# Substitutions in a minibinder against a blue copper protein

The target is a blue (type 1) copper domain-containing protein from Verrucomicrobiota.

Target sequence: MKKLAAITALAVFATFASAQDAEVAAIELKPHASNPLGYDKTDLSVKAGQKVKLTLNNTGSIAPQPHNFILIKPGKDQAVGAQANAMMTDPQAMAKSYIPDASKEDIIANTKLVMPNATETIEFTAPAEAGDYPFMCTFPGHWLLMKGVMHVTK

Starting binder sequence: DEELKELAEEIIEEFEEAIEEVEERIKEVEDEEEREKIEEALQMMEALKIQVKNALKFYDYYYKKKGKPYYRRIYRNYMRFIKRQFMKIYDEV

Here is the predicted structure of the unmutated complex.
Amino acid sequence: MKKLAAITALAVFATFASAQDAEVAAIELKPHASNPLGYDKTDLSVKAGQKVKLTLNNTGSIAPQPHNFILIKPGKDQAVGAQANAMMTDPQAMAKSYIPDASKEDIIANTKLVMPNATETIEFTAPAEAGDYPFMCTFPGHWLLMKGVMHVTK
Amino acid sequence: DEELKELAEEIIEEFEEAIEEVEERIKEVEDEEEREKIEEALQMMEALKIQVKNALKFYDYYYKKKGKPYYRRIYRNYMRFIKRQFMKIYDEV
Repeated sequence: MKKLAAITALAVFATFASAQDAEVAAIELKPHASNPLGYDKTDLSVKAGQKVKLTLNNTGSIAPQPHNFILIKPGKDQAVGAQANAMMTDPQAMAKSYIPDASKEDIIANTKLVMPNATETIEFTAPAEAGDYPFMCTFPGHWLLMKGVMHVTK
Repeated sequence: DEELKELAEEIIEEFEEAIEEVEERIKEVEDEEEREKIEEALQMMEALKIQVKNALKFYDYYYKKKGKPYYRRIYRNYMRFIKRQFMKIYDEV
């Protein structure tokens, strides 16, 4: 009878260990191989609350240039894009990685500006609310063409 | 480089003329759906004009000192790519 109780406790621990070892979403983004104004992926999929390890690998473009990755709250992409356009006359834009200060409350996660042939990895927790979360590059003139959606599902 | 600068200036001038033409045309457009399409096209055309400036600026900042024909050819080809994309959008409006 005592060995049976120990086996039951072990099974409970194994169940908890399995639930606590939820897989990290490992994502790599690159410039599109033949379109210098695009990412290689425009649709990303993660679970709500999932840990995400996102790498922006700025290699392989036919026209090397700086890029970033900015994950945005639903419905805020036009407003962030407008602020990104405004940064073209900001003498501090490069030091800010072309991330608009006025948009910080709408930004969920971001890289810095990743120079050609460089790589940056960020870690964040996916939003708890399911939905479609736009992402974009805010280097001048990119956001209308270099964008996508992170699909967050329960 | 002087060659890339002259090319960029030529393309930007062509883009500015095309943008002005479309900006005048939209004033006479009464259909809301058509106006919205033209407004989106104008935003893309302005973004592509910015890319010509970016191509020259980044080449000057990062690759000009290397002096290699390879990098000059890359950014010349990129400017021509930008022009093709611009003309596709322009031809639709």

Every structure and binding effect described here is computed rather than measured.

## A47->N and I74->R

Problem: What consequence do A47->N and I74->R have for predicted binding to the target?

Solution: Predicted binding becomes stronger, and this variant becomes the current lead. In binder helix 2, A47 only rests against target G141. Asparagine keeps that contact, reaches L144 and hydrogen-bonds to N85 and W143. In helix 3, arginine turns a glancing contact into packing against target I62 and P64, with a hydrogen bond to the I62 backbone. Either substitution could be responsible.

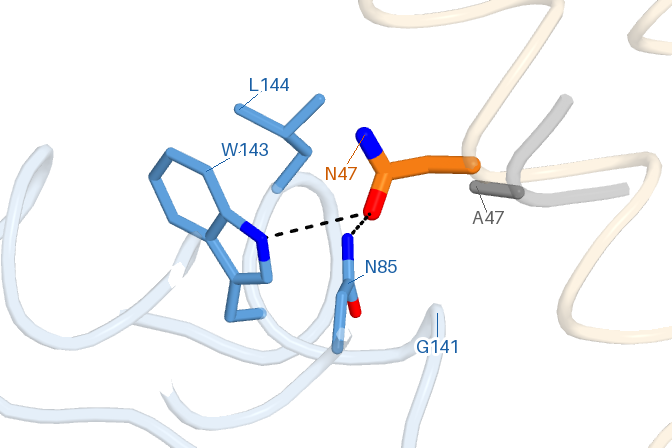
A47->N beside target N85, G141, W143 and L144, with the old side chain gray, the new one orange and target residues blue. The close-ups each come from a single predicted structure, whose polar contacts are dashed; the description keeps to bonds found in a majority of the models.

## I82->P

Problem: Assess whether I82->P damages binding to the target.

Solution: It doesn't; predicted binding is about the same, and the lead stays. Both side chains merely graze target L37 from helix 3. Proline can disrupt a helix, but nearby hydrogen bonds rearrange with no evident net cost.

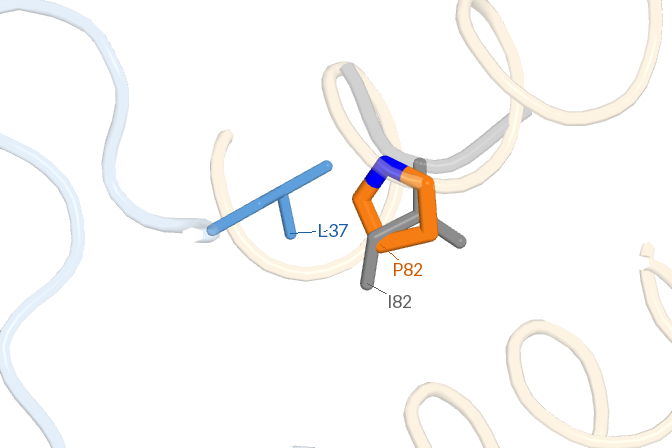
I82->P beside target L37.

## I50->E

Problem: Would the I50->E variant hurt the binder's grip on the target?

Solution: Yes, it is predicted to weaken binding greatly, so it is dropped. In helix 2, I50 lies against target N85, M88, P140 and G141, whereas glutamate retains only M88. Binder N47 also loses its hydrogen bonds to N85 and W143. A charge probably suits this largely nonpolar patch poorly.

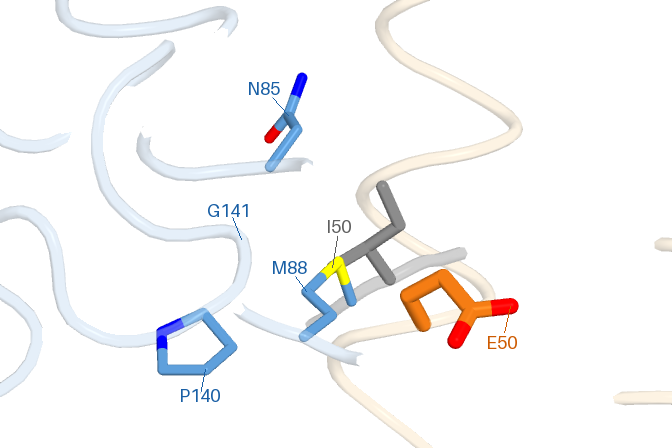
I50->E among target N85, M88, P140 and G141.

## Y78->L

Problem: Is the Y78->L variant better, worse or the same as the current lead for binding?

Solution: Better, by prediction, and it becomes the lead. In helix 3, leucine keeps the tyrosine's contacts with target P36, A63 and Q65 but gives up L37, while binder Y75 loses its hydrogen bond to Q65. These losses don't explain the gain, though a compact nonpolar side chain may fit these loops more comfortably.

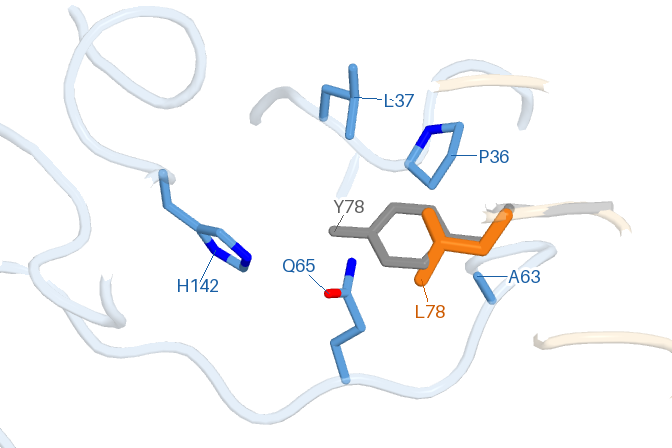
Y78->L near target P36, L37, A63, Q65 and H142.

## N54->W and F58->M

Problem: What consequence do N54->W and F58->M have for binding?

Solution: Modelled binding becomes weaker, and neither is kept. Both sit in helix 2. Tryptophan retains the asparagine's contacts with target F139 and P140, adds M88 and hydrogen-bonds to Y98. Methionine at 58 keeps P66 and F139 but loses M94, M115 and P116, and binder K53 and K57 lose contacts with M88. Lost aromatic packing or crowding by tryptophan could explain the decline.

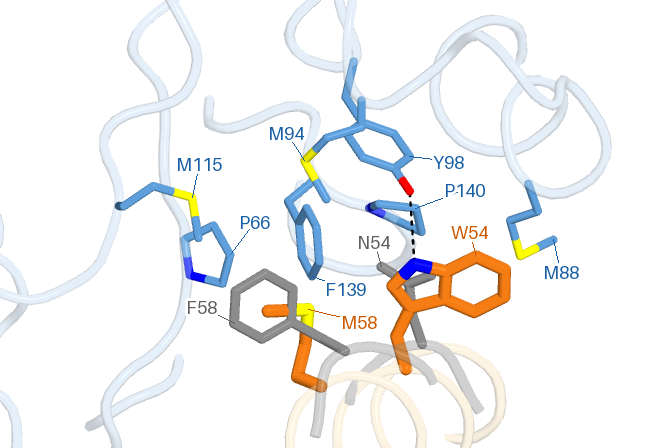
N54->W and F58->M with target P66, M88, M94, Y98, M115, F139 and P140.

## N54->D and F81->Y

Problem: Assess whether N54->D with F81->Y damages binding.

Solution: It does; predicted binding suffers, and the lead stays. Aspartate adds target M88 to the F139 and P140 contacts. In helix 3, tyrosine preserves the phenylalanine's packing on target N35, P36 and L37 and adds a hydrogen bond to N35. Placing a charge among nonpolar groups at 54 may outweigh these gains, although neither substitution is tested alone.

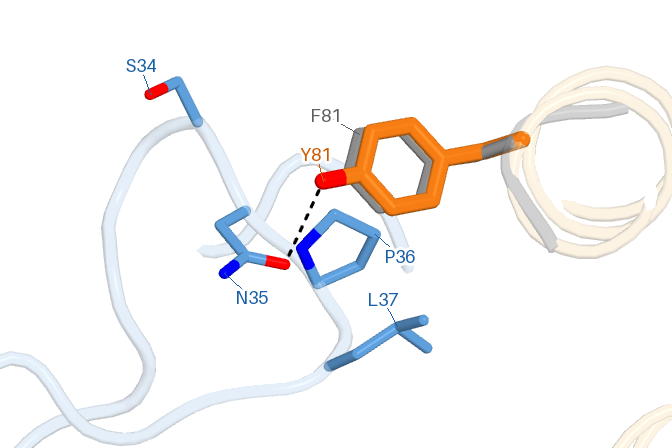
F81->Y beside target S34, N35, P36 and L37.

## K53->A

Problem: Would the K53->A variant hurt the binder's grip?

Solution: No, binding is expected to hold steady, and the lead is unchanged. The lysine in helix 2 leans on target M88, which alanine hardly reaches. That contact appears to contribute little.

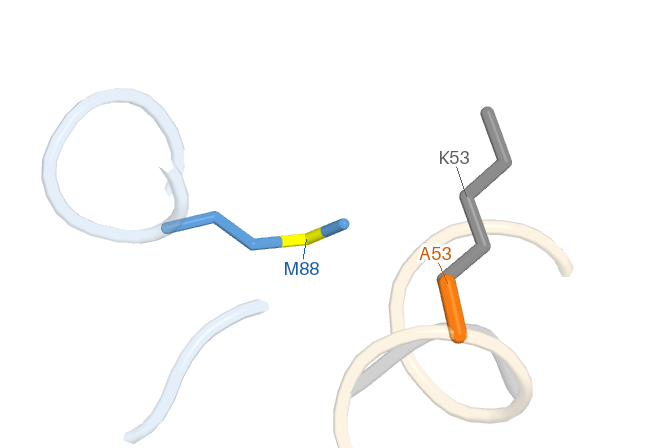
K53->A beside target M88.

## I50->K

Problem: Is the I50->K variant better, worse or the same as the current lead?

Solution: Far worse in predicted binding, so I50 stays. Lysine still reaches target N85 and M88 but, like glutamate, loses P140 and G141. Since both charges fare badly, the position seems to need nonpolar packing against this loop.

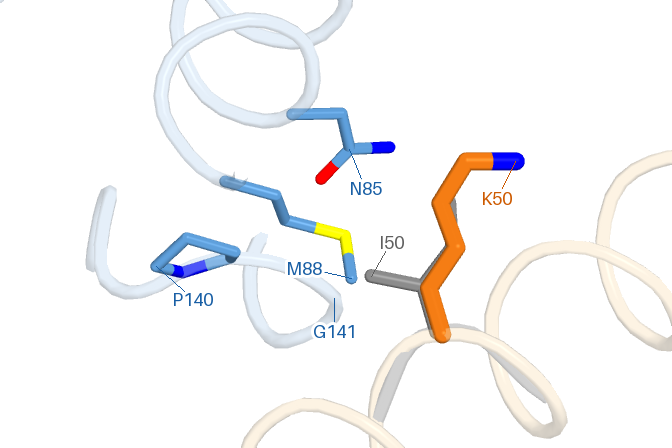
I50->K among target N85, M88, P140 and G141.

## Q51->S and N54->M

Problem: What consequence do Q51->S and N54->M have for binding?

Solution: Computed binding becomes stronger, and both enter the lead. At 51 in helix 2, serine still touches target G141 but gives up the glutamine's hydrogen bond to that backbone and its contact with H142. Methionine extends position 54 from target F139 and P140 to M88 and Y98. A flexible, uncharged chain plausibly suits this hydrophobic patch, though the smaller serine may also help.

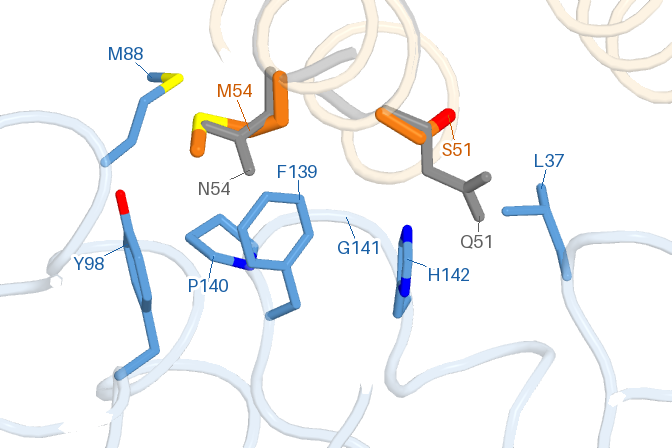
Q51->S and N54->M with target L37, M88, Y98, F139, P140, G141 and H142.

## Y61->R

Problem: Assess whether Y61->R damages binding.

Solution: It doesn't; predicted binding is essentially stable, and the lead stays. The tyrosine in helix 2 rests on target M94, while arginine finds no lasting partner. Binder Y62 shifts from target P116 to M94 and M115, perhaps compensating.

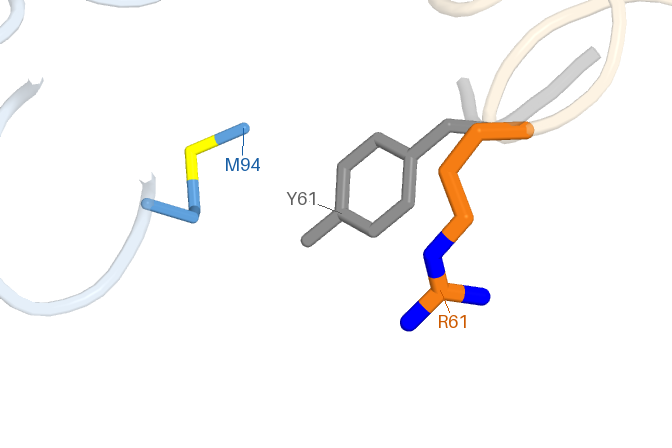
Y61->R near target M94.

## Y63->E

Problem: Would the Y63->E variant hurt the binder's grip?

Solution: Yes, it is predicted to weaken binding and is not kept. In helix 2, binder Y63 lies against target P116, which glutamate only brushes. Aromatic rings pack well on proline, and a carboxylate is probably a poor replacement.

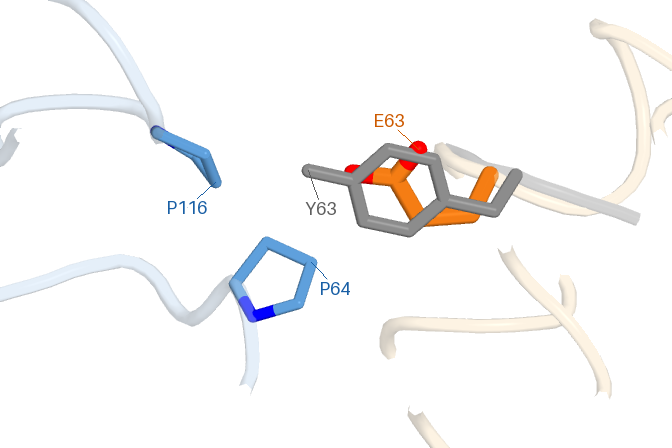
Y63->E near target P64 and P116.

## Y63->F

Problem: Is the Y63->F variant better, worse or the same as the current lead?

Solution: About the same in predicted binding, so the tyrosine stays. Phenylalanine maintains the contact with target P116 and adds P64. Together with the glutamate result, this suggests that the ring matters and the hydroxyl is dispensable.

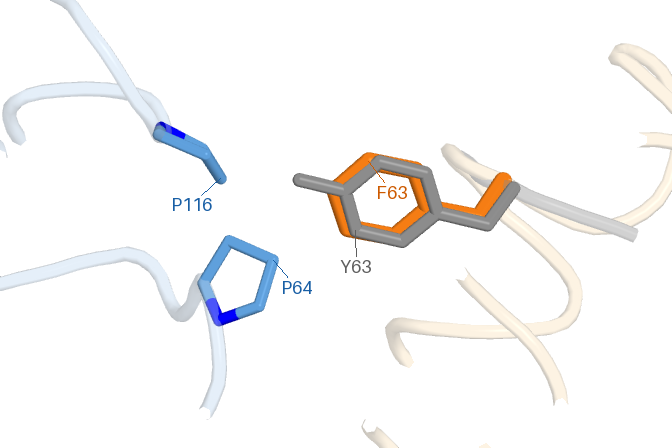
Y63->F near target P64 and P116.

## Q43->K and M54->D

Problem: What consequence do Q43->K and M54->D have for binding?

Solution: Predicted binding becomes much weaker, and both are dropped. At 43 in helix 2, lysine preserves the glutamine's hydrogen bond to target Q78 and its packing on L144. Aspartate loses the methionine's contact with target Y98 and again puts a charge against M88, F139 and P140. It is the likelier cause, but an effect of the lysine cannot be excluded.

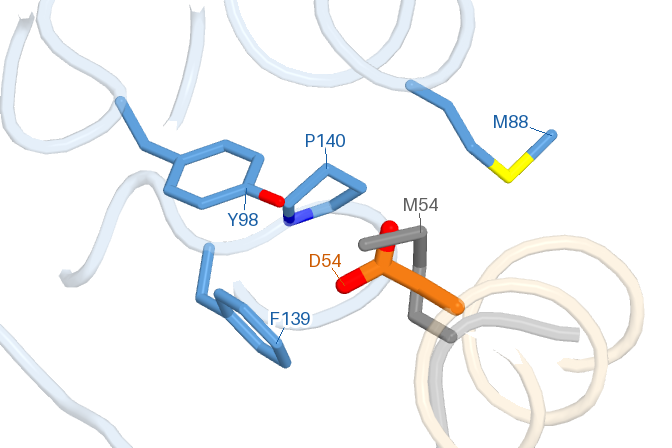
M54->D among target M88, Y98, F139 and P140.

## K53->Y

Problem: Assess whether K53->Y damages binding.

Solution: It doesn't; modelled binding is roughly unchanged, and the lead stays. Tyrosine rests on target M88 just as lysine does. With alanine also tolerated, this position seems to make few demands.

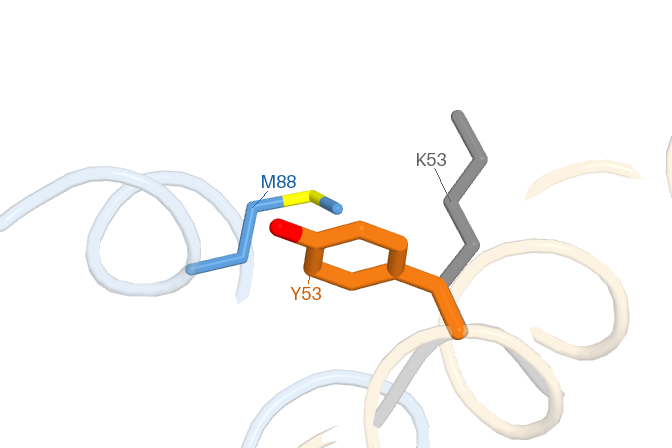
K53->Y beside target M88.

## N47->T and Y75->F

Problem: Would the variant with N47->T and Y75->F hurt the binder's grip?

Solution: Yes, binding is expected to weaken, so neither is kept. Threonine still hydrogen-bonds to target N85 and touches G141, but loses L144 and the hydrogen bond to the G141 backbone. In helix 3, phenylalanine lacks the hydroxyl that bonds to the target P64 backbone and no longer makes steady contact. Either loss could account for the result.

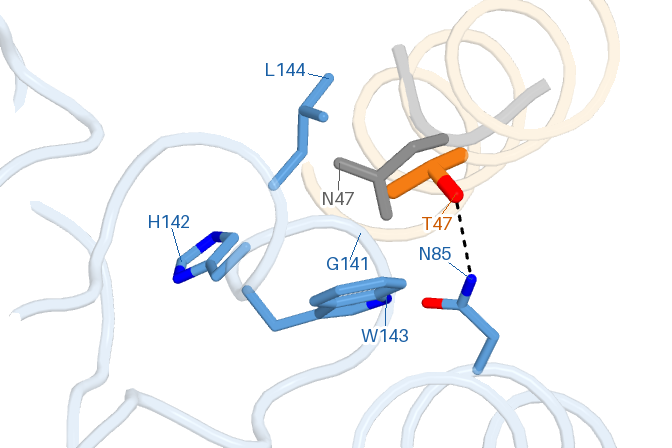
N47->T near target N85, G141, H142, W143 and L144.

## What the target wants from a binder

The best design carries A47->N, Q51->S, N54->M, I74->R and Y78->L. It is predicted to bind far better than the starting binder, with a confidently modelled interface.

Final binder sequence: DEELKELAEEIIEEFEEAIEEVEERIKEVEDEEEREKIEEALQMMENLKISVKMALKFYDYYYKKKGKPYYRRRYRNLMRFIKRQFMKIYDEV

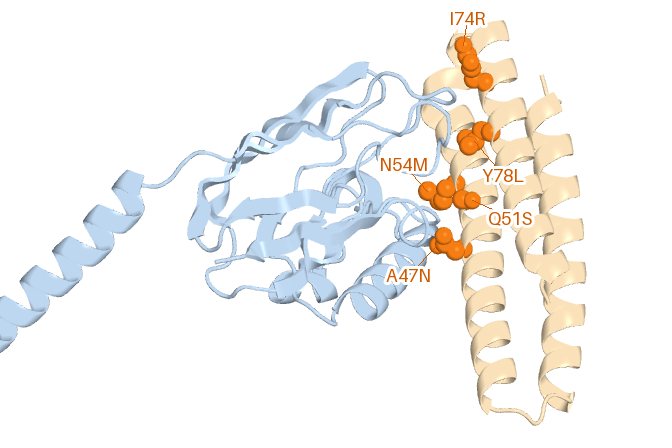
The final complex, with the target pale blue, the binder pale orange and side chains that differ from the start as orange spheres.

The predictions favor nonpolar side chains from helix 2 against target M88 and the F139 to G141 loop. The evidence is clearest for binder I50, while M54, paired with S51, is supported by combined substitutions. An aromatic ring at binder 63 suits target P116, and F58 spans target P66, M115, P116 and F139. From helix 3, leucine is preferred to tyrosine at 78, against target P36, A63 and Q65.

Around this packing, the favored design places hydrogen-bonding side chains: Q43 to target Q78, N47 to target N85 and the G141 backbone, and Y75 to the target P64 backbone. Their individual contributions remain unresolved, as does that of R74. Binder positions 53, 61 and 82 tolerate the substitutions tried.

Above all, the predictions argue against either charge at binder 50. They also disfavor glutamate at 63 and, less certainly, aspartate at 54. Extra contacts or hydrogen bonds do not by themselves ensure better predicted binding.